# Side-chain edits in a minibinder against a bacterial integron cassette protein

The starting design is a 91-residue minibinder that rests its third and fourth helices against a bacterial integron cassette protein.

Target sequence: MNSKKPGASISPVEVVQIFGDGLQIRTHQGEFFLSYDDFPWFLDAPVGALRNVEEPAPGHFHWPELDVDLTDEMLAHPERFPLKSRL

Starting design: NPLSFEELLARFKETKFAQLLKRHGIDAKTFFRLYIQMRRMGLKPDEIAAHILRMYLSYGEISEEEFEELLESYEEDEEEIMELVIAALAQ

Co-folded model of the target and the binder:
């Protein structure tokens, strides 16, 4: 089993596109569409704030201007988490 | 007179759990922030540490043995960590 450390080979998270109903991001795991219905913190956020995303640990994504933190499991399986408890 | 995030983080870093995180290459500030955010989202406290540590395990940042060691250490410090997190949420 290859025990490769994520982040040793840069594959930076990025916002690919912003739509009227959500944002598309690319991570090491693939591309995900984050609808504002499932991820309400992003609704009405400035475009620059949405694009400013970091990966402080593998599979942990942070939007510093929005104070939002998500994991790769939350991106892939938002139904498993109480994400809609805000707003 | 409430403690700032940085003061709470400093206290978290003094726990045996946070020191063990550092030994295994996990940044204590990053862990503490994610924990607080998951509490803010409404995740149950008894599930948060395991969820975060499973993330590190799944990405190969820690081994299965290190996962078990860290989870056990978390449980020993859980009461203190939860007090710090509750204080952070009150900010």
């Amino acid at each position: 089993m290859n025990s490769k450390k994520p982040g040793a080979s840069i594959s930076p998270v990025e916002v690919v596109q912003i739509f009227g109903d959500g944002l598309q991001i690319r991570t090491h795991q693939g591309e995900f569409f984050l609808s504002y219905d499932d991820f309400p913190w992003f609704l009405d956020a400035p475009v620059g704030a949405l694009r400013n995303v970091e990966e402080p640990a593998p599979g942990h994504f942070h939007w510093p201007e929005l104070d939002v933190d998500l994991t790769d499991e939350m991106l892939a399986h938002p139904e498993r988490f109480p994400l809609k408890s805000r707003l | 007179n409430p403690l700032s995030f940085e003061e709470l983080l400093a206290r978290f870093k003094e726990t045996k759990f946070a020191q063990l995180l550092k030994r295994h290459g996990i940044d204590a500030k990053t862990f503490f922030r994610l924990y607080i955010q998951m509490r803010r989202m409404g995740l149950k406290p008894d599930e948060i540490a395991a969820h975060i540590l499973r993330m590190y395990l799944s990405y190969g940042e820690i081994s299965e043995e290190e996962f078990e060691e860290l989870l056990e250490s978390y449980e020993e410090d859980e009461e203190e960590i939860m007090e710090l997190v509750i204080a952070a949420l009150a900010q």

Binder helix 3 crosses a target strand bearing Asp67 and Asp69 and, with the following loop, reaches a hydrophobic patch around target Trp41, Met74 and Phe81. Helix 4 lies along the target loop from Pro56 to Gly59.

All structures and effects on binding are computational predictions, not measurements. Each candidate is made from the best binder so far, called the template, and compared with it.

## Helix 3 and the adjoining interface

The first candidate is p.Leu43Thr/p.Tyr59Gln. Binder Leu43, in the loop, touches target Phe81 and Pro82, while Tyr59, in helix 4, covers target Pro58 and Gly59 and hydrogen-bonds to Gln29 and Asp72. Predicted binding is weaker. Thr43 only grazes target Phe81, and Gln59 bonds to the target Pro58 backbone. Lost packing probably matters, but neither edit can be singled out.

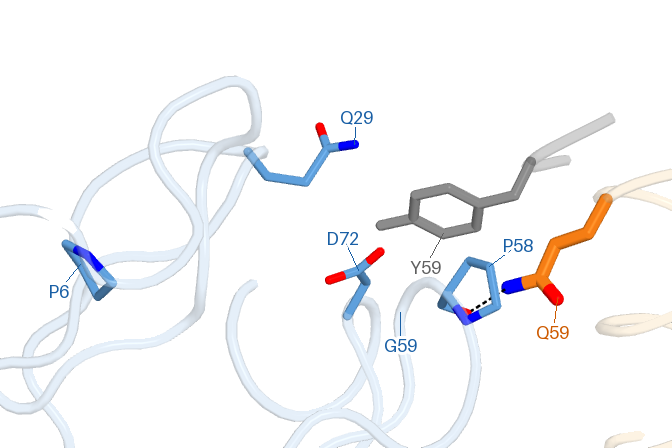
The p.Tyr59Gln edit, with the old side chain gray, the new one orange, and target residues including Gln29, Pro58 and Asp72 blue. Dashes in these pictures mark polar contacts in a single prediction; the text counts only contacts that most of the models share.

In p.Gln37Leu, a helix 3 glutamine that hydrogen-bonds to target Asp67 and Asp69 becomes hydrophobic. The prediction is essentially unchanged, and the template stays. The binder shifts, setting Leu37 against target Asp69 and Met74, so packing may compensate for the missing bonds.

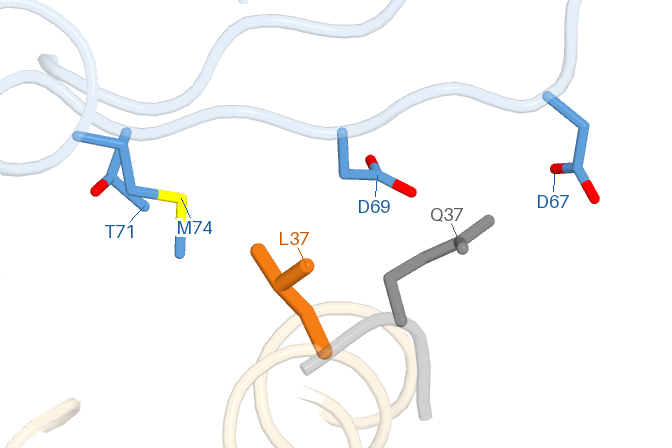
The p.Gln37Leu edit beside target Asp67, Asp69 and Met74.

The edit p.Met41Gln replaces a helix 3 methionine nestled among target Trp41, Met74 and Leu83. It is disfavored by the calculation. Glutamine keeps the first two contacts but loses Leu83 and a backbone bond to target Ser85. Its polar amide probably suits this greasy patch less well.

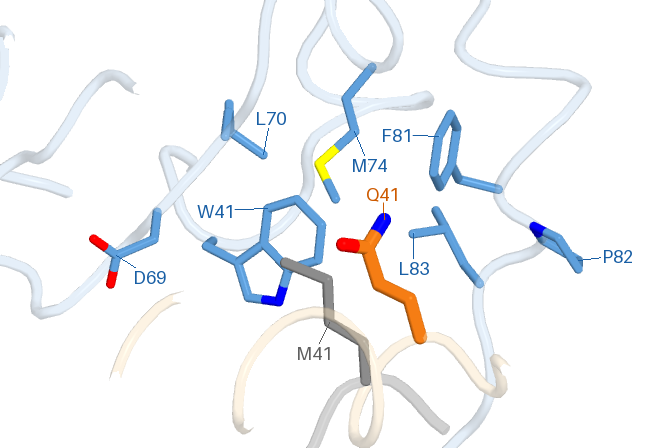
The p.Met41Gln edit among target Trp41, Met74 and Leu83.

Binder Leu34, also in helix 3, rests on target His60 and Thr71. With p.Leu34Gln, the candidate comes out behind in the prediction. Glutamine still meets Thr71 and hydrogen-bonds to His60, but that bond may not repay the cost of withdrawing an amide from water.

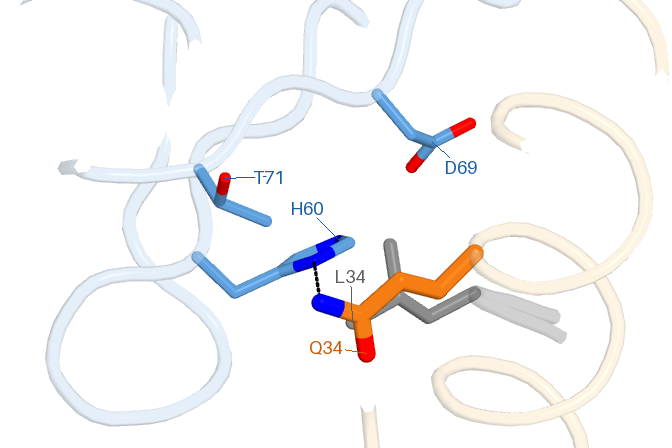
The p.Leu34Gln edit near target His60, Asp69 and Thr71.

The pair p.Leu34Phe/p.Met41Glu changes both the leucine on target His60 and the methionine on target Trp41. Predicted binding is much weaker. No reliable arrangement of the complex emerges, so crowding by the ring and burial of a charge are only possible explanations.

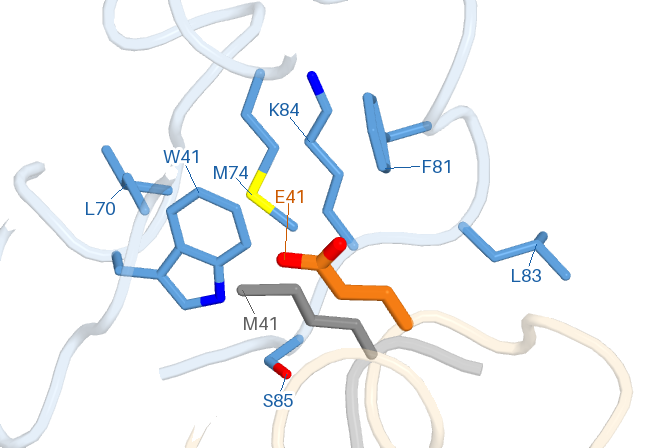
The p.Met41Glu edit with target Trp41, Met74 and Phe81.

With p.Gln37Asp, an acid replaces the amide bonded to target Asp67 and Asp69. The calculation strongly disfavors it. The binder cannot be placed with confidence, plausibly because the new carboxylate repels both aspartates.

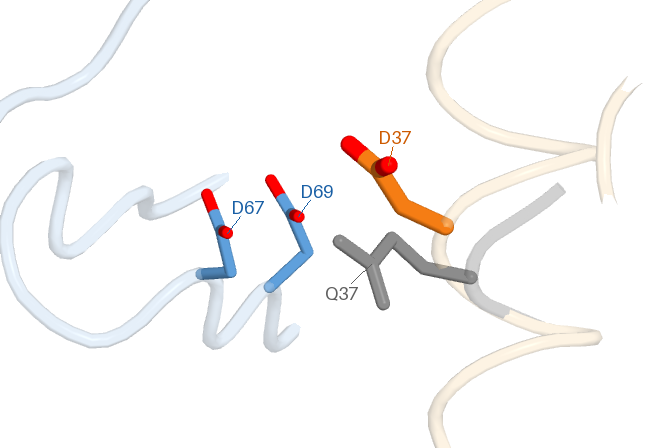
The p.Gln37Asp edit with target Asp67 and Asp69.

## The loop after helix 3

The edit p.Leu43Tyr puts an aromatic ring where leucine touches target Phe81 and Pro82. Predicted binding is much stronger, and this candidate becomes the template. Tyr43 lies against target Met74 and Pro82, while binder Met41 picks up target Phe81 and releases Leu83. The larger side chain may cover the hydrophobic patch more fully.

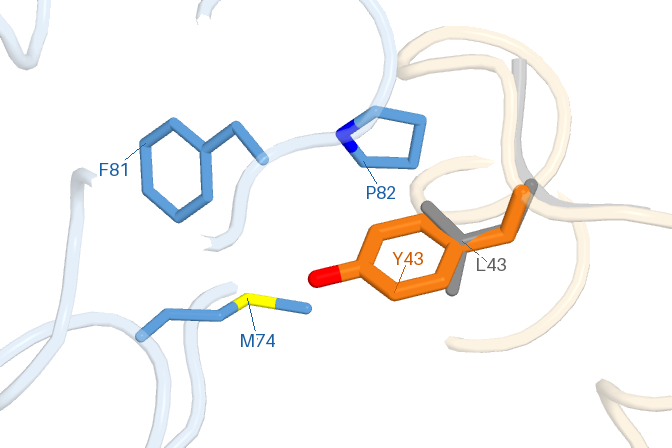
The p.Leu43Tyr edit beside target Met74, Phe81 and Pro82.

## Across the target strands

In p.Leu34Ile, the leucine against target His60 and Thr71 becomes its isomer. This candidate falls far behind in the prediction, with no dependable placement to inspect. Isoleucine is similarly hydrophobic but branches nearer the backbone, suggesting that shape matters here.

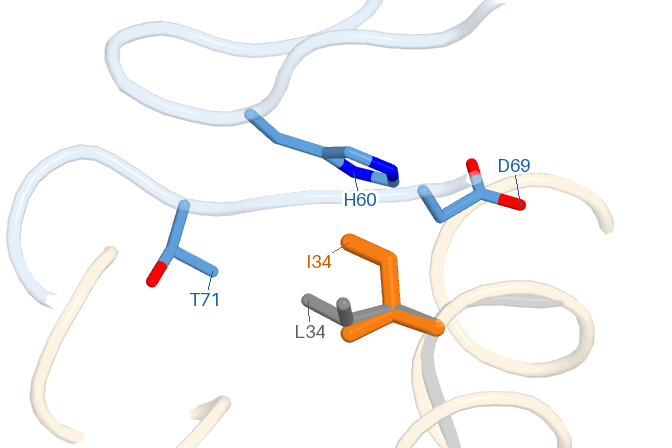
The p.Leu34Ile variant laid onto the earlier design's pose, with target His60, Asp69 and Thr71.

The candidate p.Arg33Lys/p.Gln37Lys alters a helix 3 arginine that touches target His62 and forms a salt bridge with Asp67, along with the glutamine on target Asp69. It is heavily disfavored by the calculation, and its position on the target is uncertain. Positive charge alone seems insufficient for this acidic strand, although either edit could be responsible.

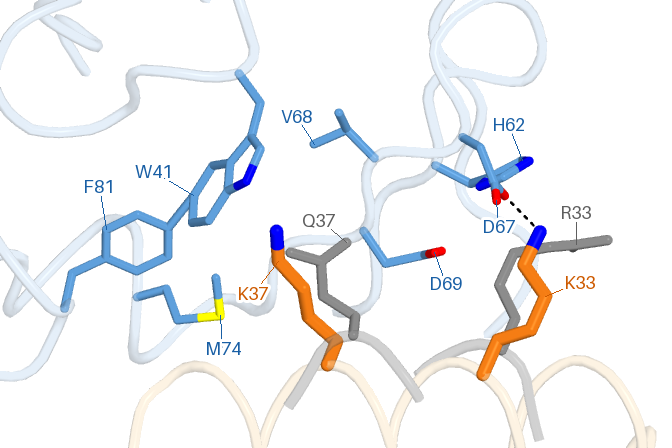
The p.Arg33Lys/p.Gln37Lys edits with target His62, Asp67 and Asp69.

In p.Gln37Phe/p.Ala88Arg, the glutamine bonded to the target Asp69 backbone changes together with a helix 5 alanine that has no lasting target contact. Predicted binding is stronger, and both edits enter the template. Phe37 spreads across target Trp41, Asp67, Val68 and Asp69, while Arg88 only brushes Asp67. Binder Met41 and Tyr43 gain hydrogen bonds to the target backbone. The ring's broad packing is a plausible contributor, but neither edit is tested alone.

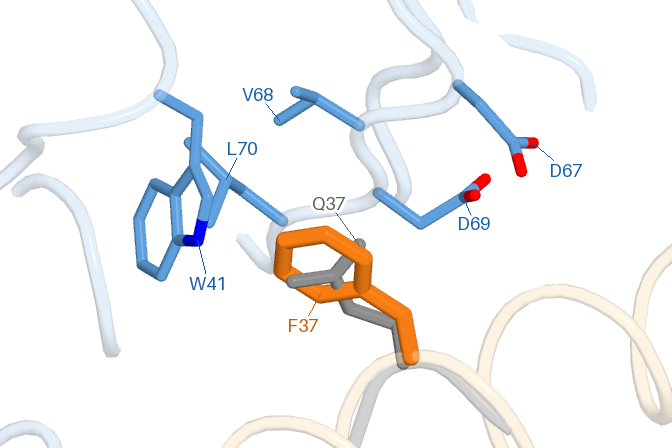
The p.Gln37Phe edit with target Trp41, Asp67, Val68 and Asp69.

The pair p.Leu34Asn/p.Gly42Ala replaces the leucine now contacting target His60, Asp69 and Thr71, and a loop glycine that skims target Lys84 and Ser85. It comes out far behind in the prediction. Asn34 hydrogen-bonds to target His60, Ala42 makes no consistent contact, and the binder shifts, taking Phe37 off target Trp41. Either lost leucine packing or a less flexible loop could be the cause.

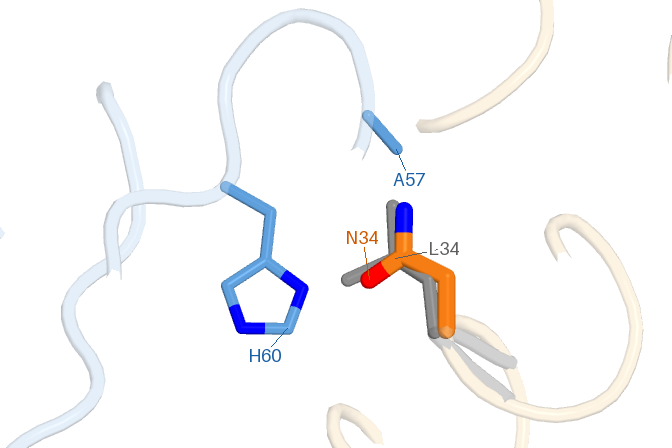
The p.Leu34Asn edit near target Ala57 and His60, with the old binder laid onto the new pose.

## Along the target's histidines and flanking loops

Binder Met55, in helix 4, lies on target Gly59, His60 and Thr71. The edit p.Met55Leu leaves predicted binding about level and is not kept. Leucine loses His60 but retains the other two contacts, which apparently suffice.

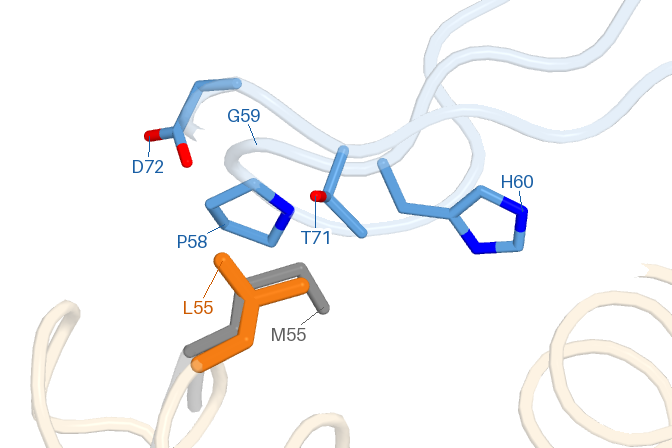
The p.Met55Leu edit beside target Gly59, His60 and Thr71.

The edit p.Arg33Gln shortens and neutralizes a side chain that now leans on target His62 and Asp69. The calculation disfavors it. Glutamine scarcely reaches either residue, suggesting that arginine's length, and perhaps its charge, suits this acidic surface.

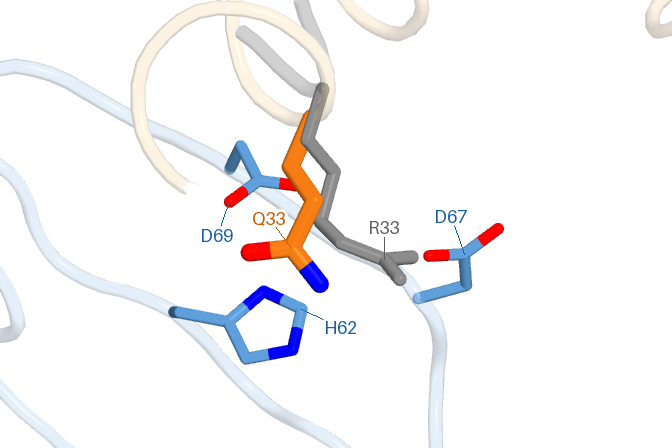
The p.Arg33Gln edit near target His62, Asp67 and Asp69.

In p.Met41Asp, the replaced methionine contacts target Trp41 and Leu83 and shares a backbone hydrogen bond with Lys84. Predicted binding is far weaker. Asp41 makes only a backbone bond to target Ser85, and binder Tyr43 loses its bond to target Pro82. A short, charged side chain probably cannot fill this hydrophobic site.

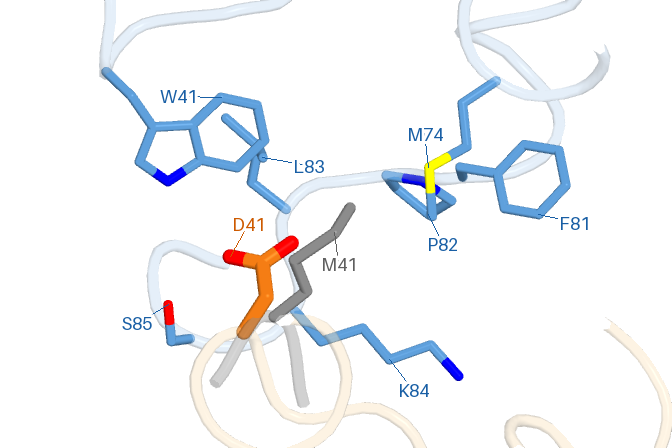
The p.Met41Asp edit among target Trp41, Leu83, Lys84 and Ser85.

Binder Tyr43 now rests on target Phe81 and Lys84 and bonds to the backbone of Phe81 and Pro82. With p.Tyr43Gln, the prediction hardly moves, and the template keeps tyrosine. Gln43 still contacts target Phe81, binder Met41 gains target Met74, and binder His51 bonds to target Glu73. These adjustments may compensate, so the ring appears dispensable in this template.

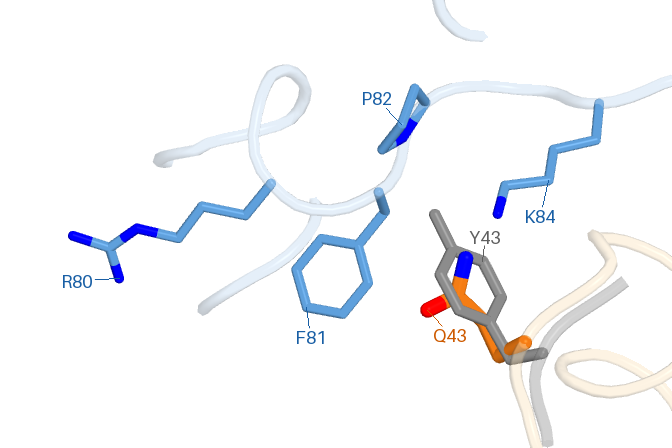
The p.Tyr43Gln edit with target Phe81, Pro82 and Lys84.

The edit p.Thr30Pro changes a threonine early in helix 3 that touches target Pro56. The candidate comes out ahead in the prediction and becomes the template. Proline meets the same residue, while binder Glu61 loses target Pro58, so the contacts do not explain the gain.

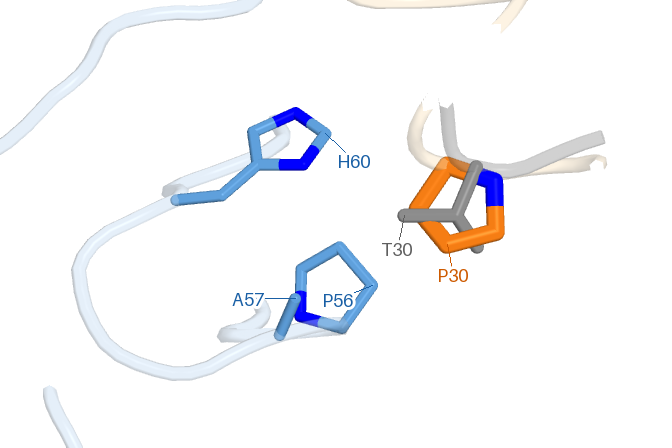
The p.Thr30Pro edit near target Pro56, Ala57 and His60.

The pair p.Met38Ser/p.Met55Gln replaces a helix 3 methionine on target Met74 and the helix 4 methionine on target Gly59, His60 and Thr71. Predicted binding is weaker. Ser38 hardly reaches Met74, while Gln55 keeps Thr71 and bonds to target Asp72 and the Gly59 backbone. The new bonds may not offset lost hydrophobic contact, though each edit's share is unknown.

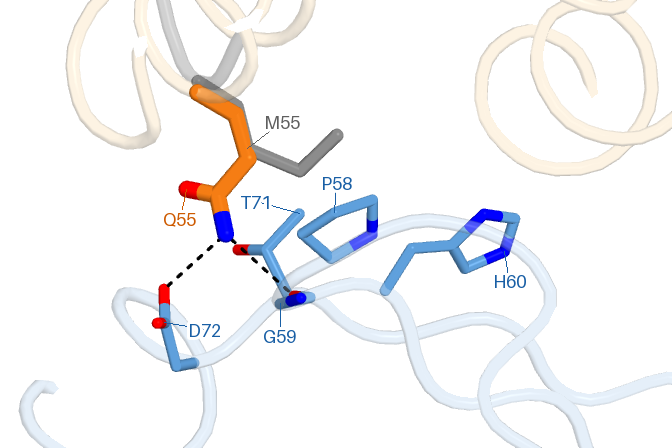
The p.Met55Gln edit with target Gly59, Thr71 and Asp72.

## The interface as a whole

The best design carries p.Thr30Pro/p.Gln37Phe/p.Leu43Tyr/p.Ala88Arg. Its interface is modelled with confidence, and its predicted binding is much stronger than that of the starting design.

Final design: NPLSFEELLARFKETKFAQLLKRHGIDAKPFFRLYIFMRRMGYKPDEIAAHILRMYLSYGEISEEEFEELLESYEEDEEEIMELVIARLAQ

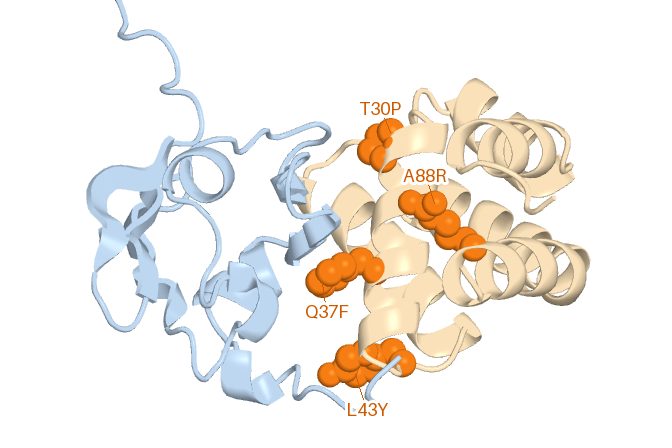
The final complex, with the target pale blue, the binder pale orange and side chains that differ from the start as orange spheres.

The predictions favor a hydrophobic face on binder helix 3, with leucine at position 34 against target His60 and Thr71, and methionine at 41 beside target Trp41. Position 37 accepts uncharged side chains, and phenylalanine there is favored in combination with Arg88. Arginines border this face: binder Arg33 reaches target His62 and Asp69, while Arg40 and Arg88 form salt bridges with target Asp67 in the final model.

Around this core, the calculation favors proline at binder position 30 and tyrosine over leucine at 43, although glutamine matches tyrosine in a later template. In helix 4, methionine or leucine serves at 55, and Tyr59 covers the target loop. The predictions argue against acids at 37 or 41, polar replacements at 34 or 41, and even isoleucine at 34. A new hydrogen bond is no assurance of stronger predicted binding when it costs a well-fitted hydrophobic side chain.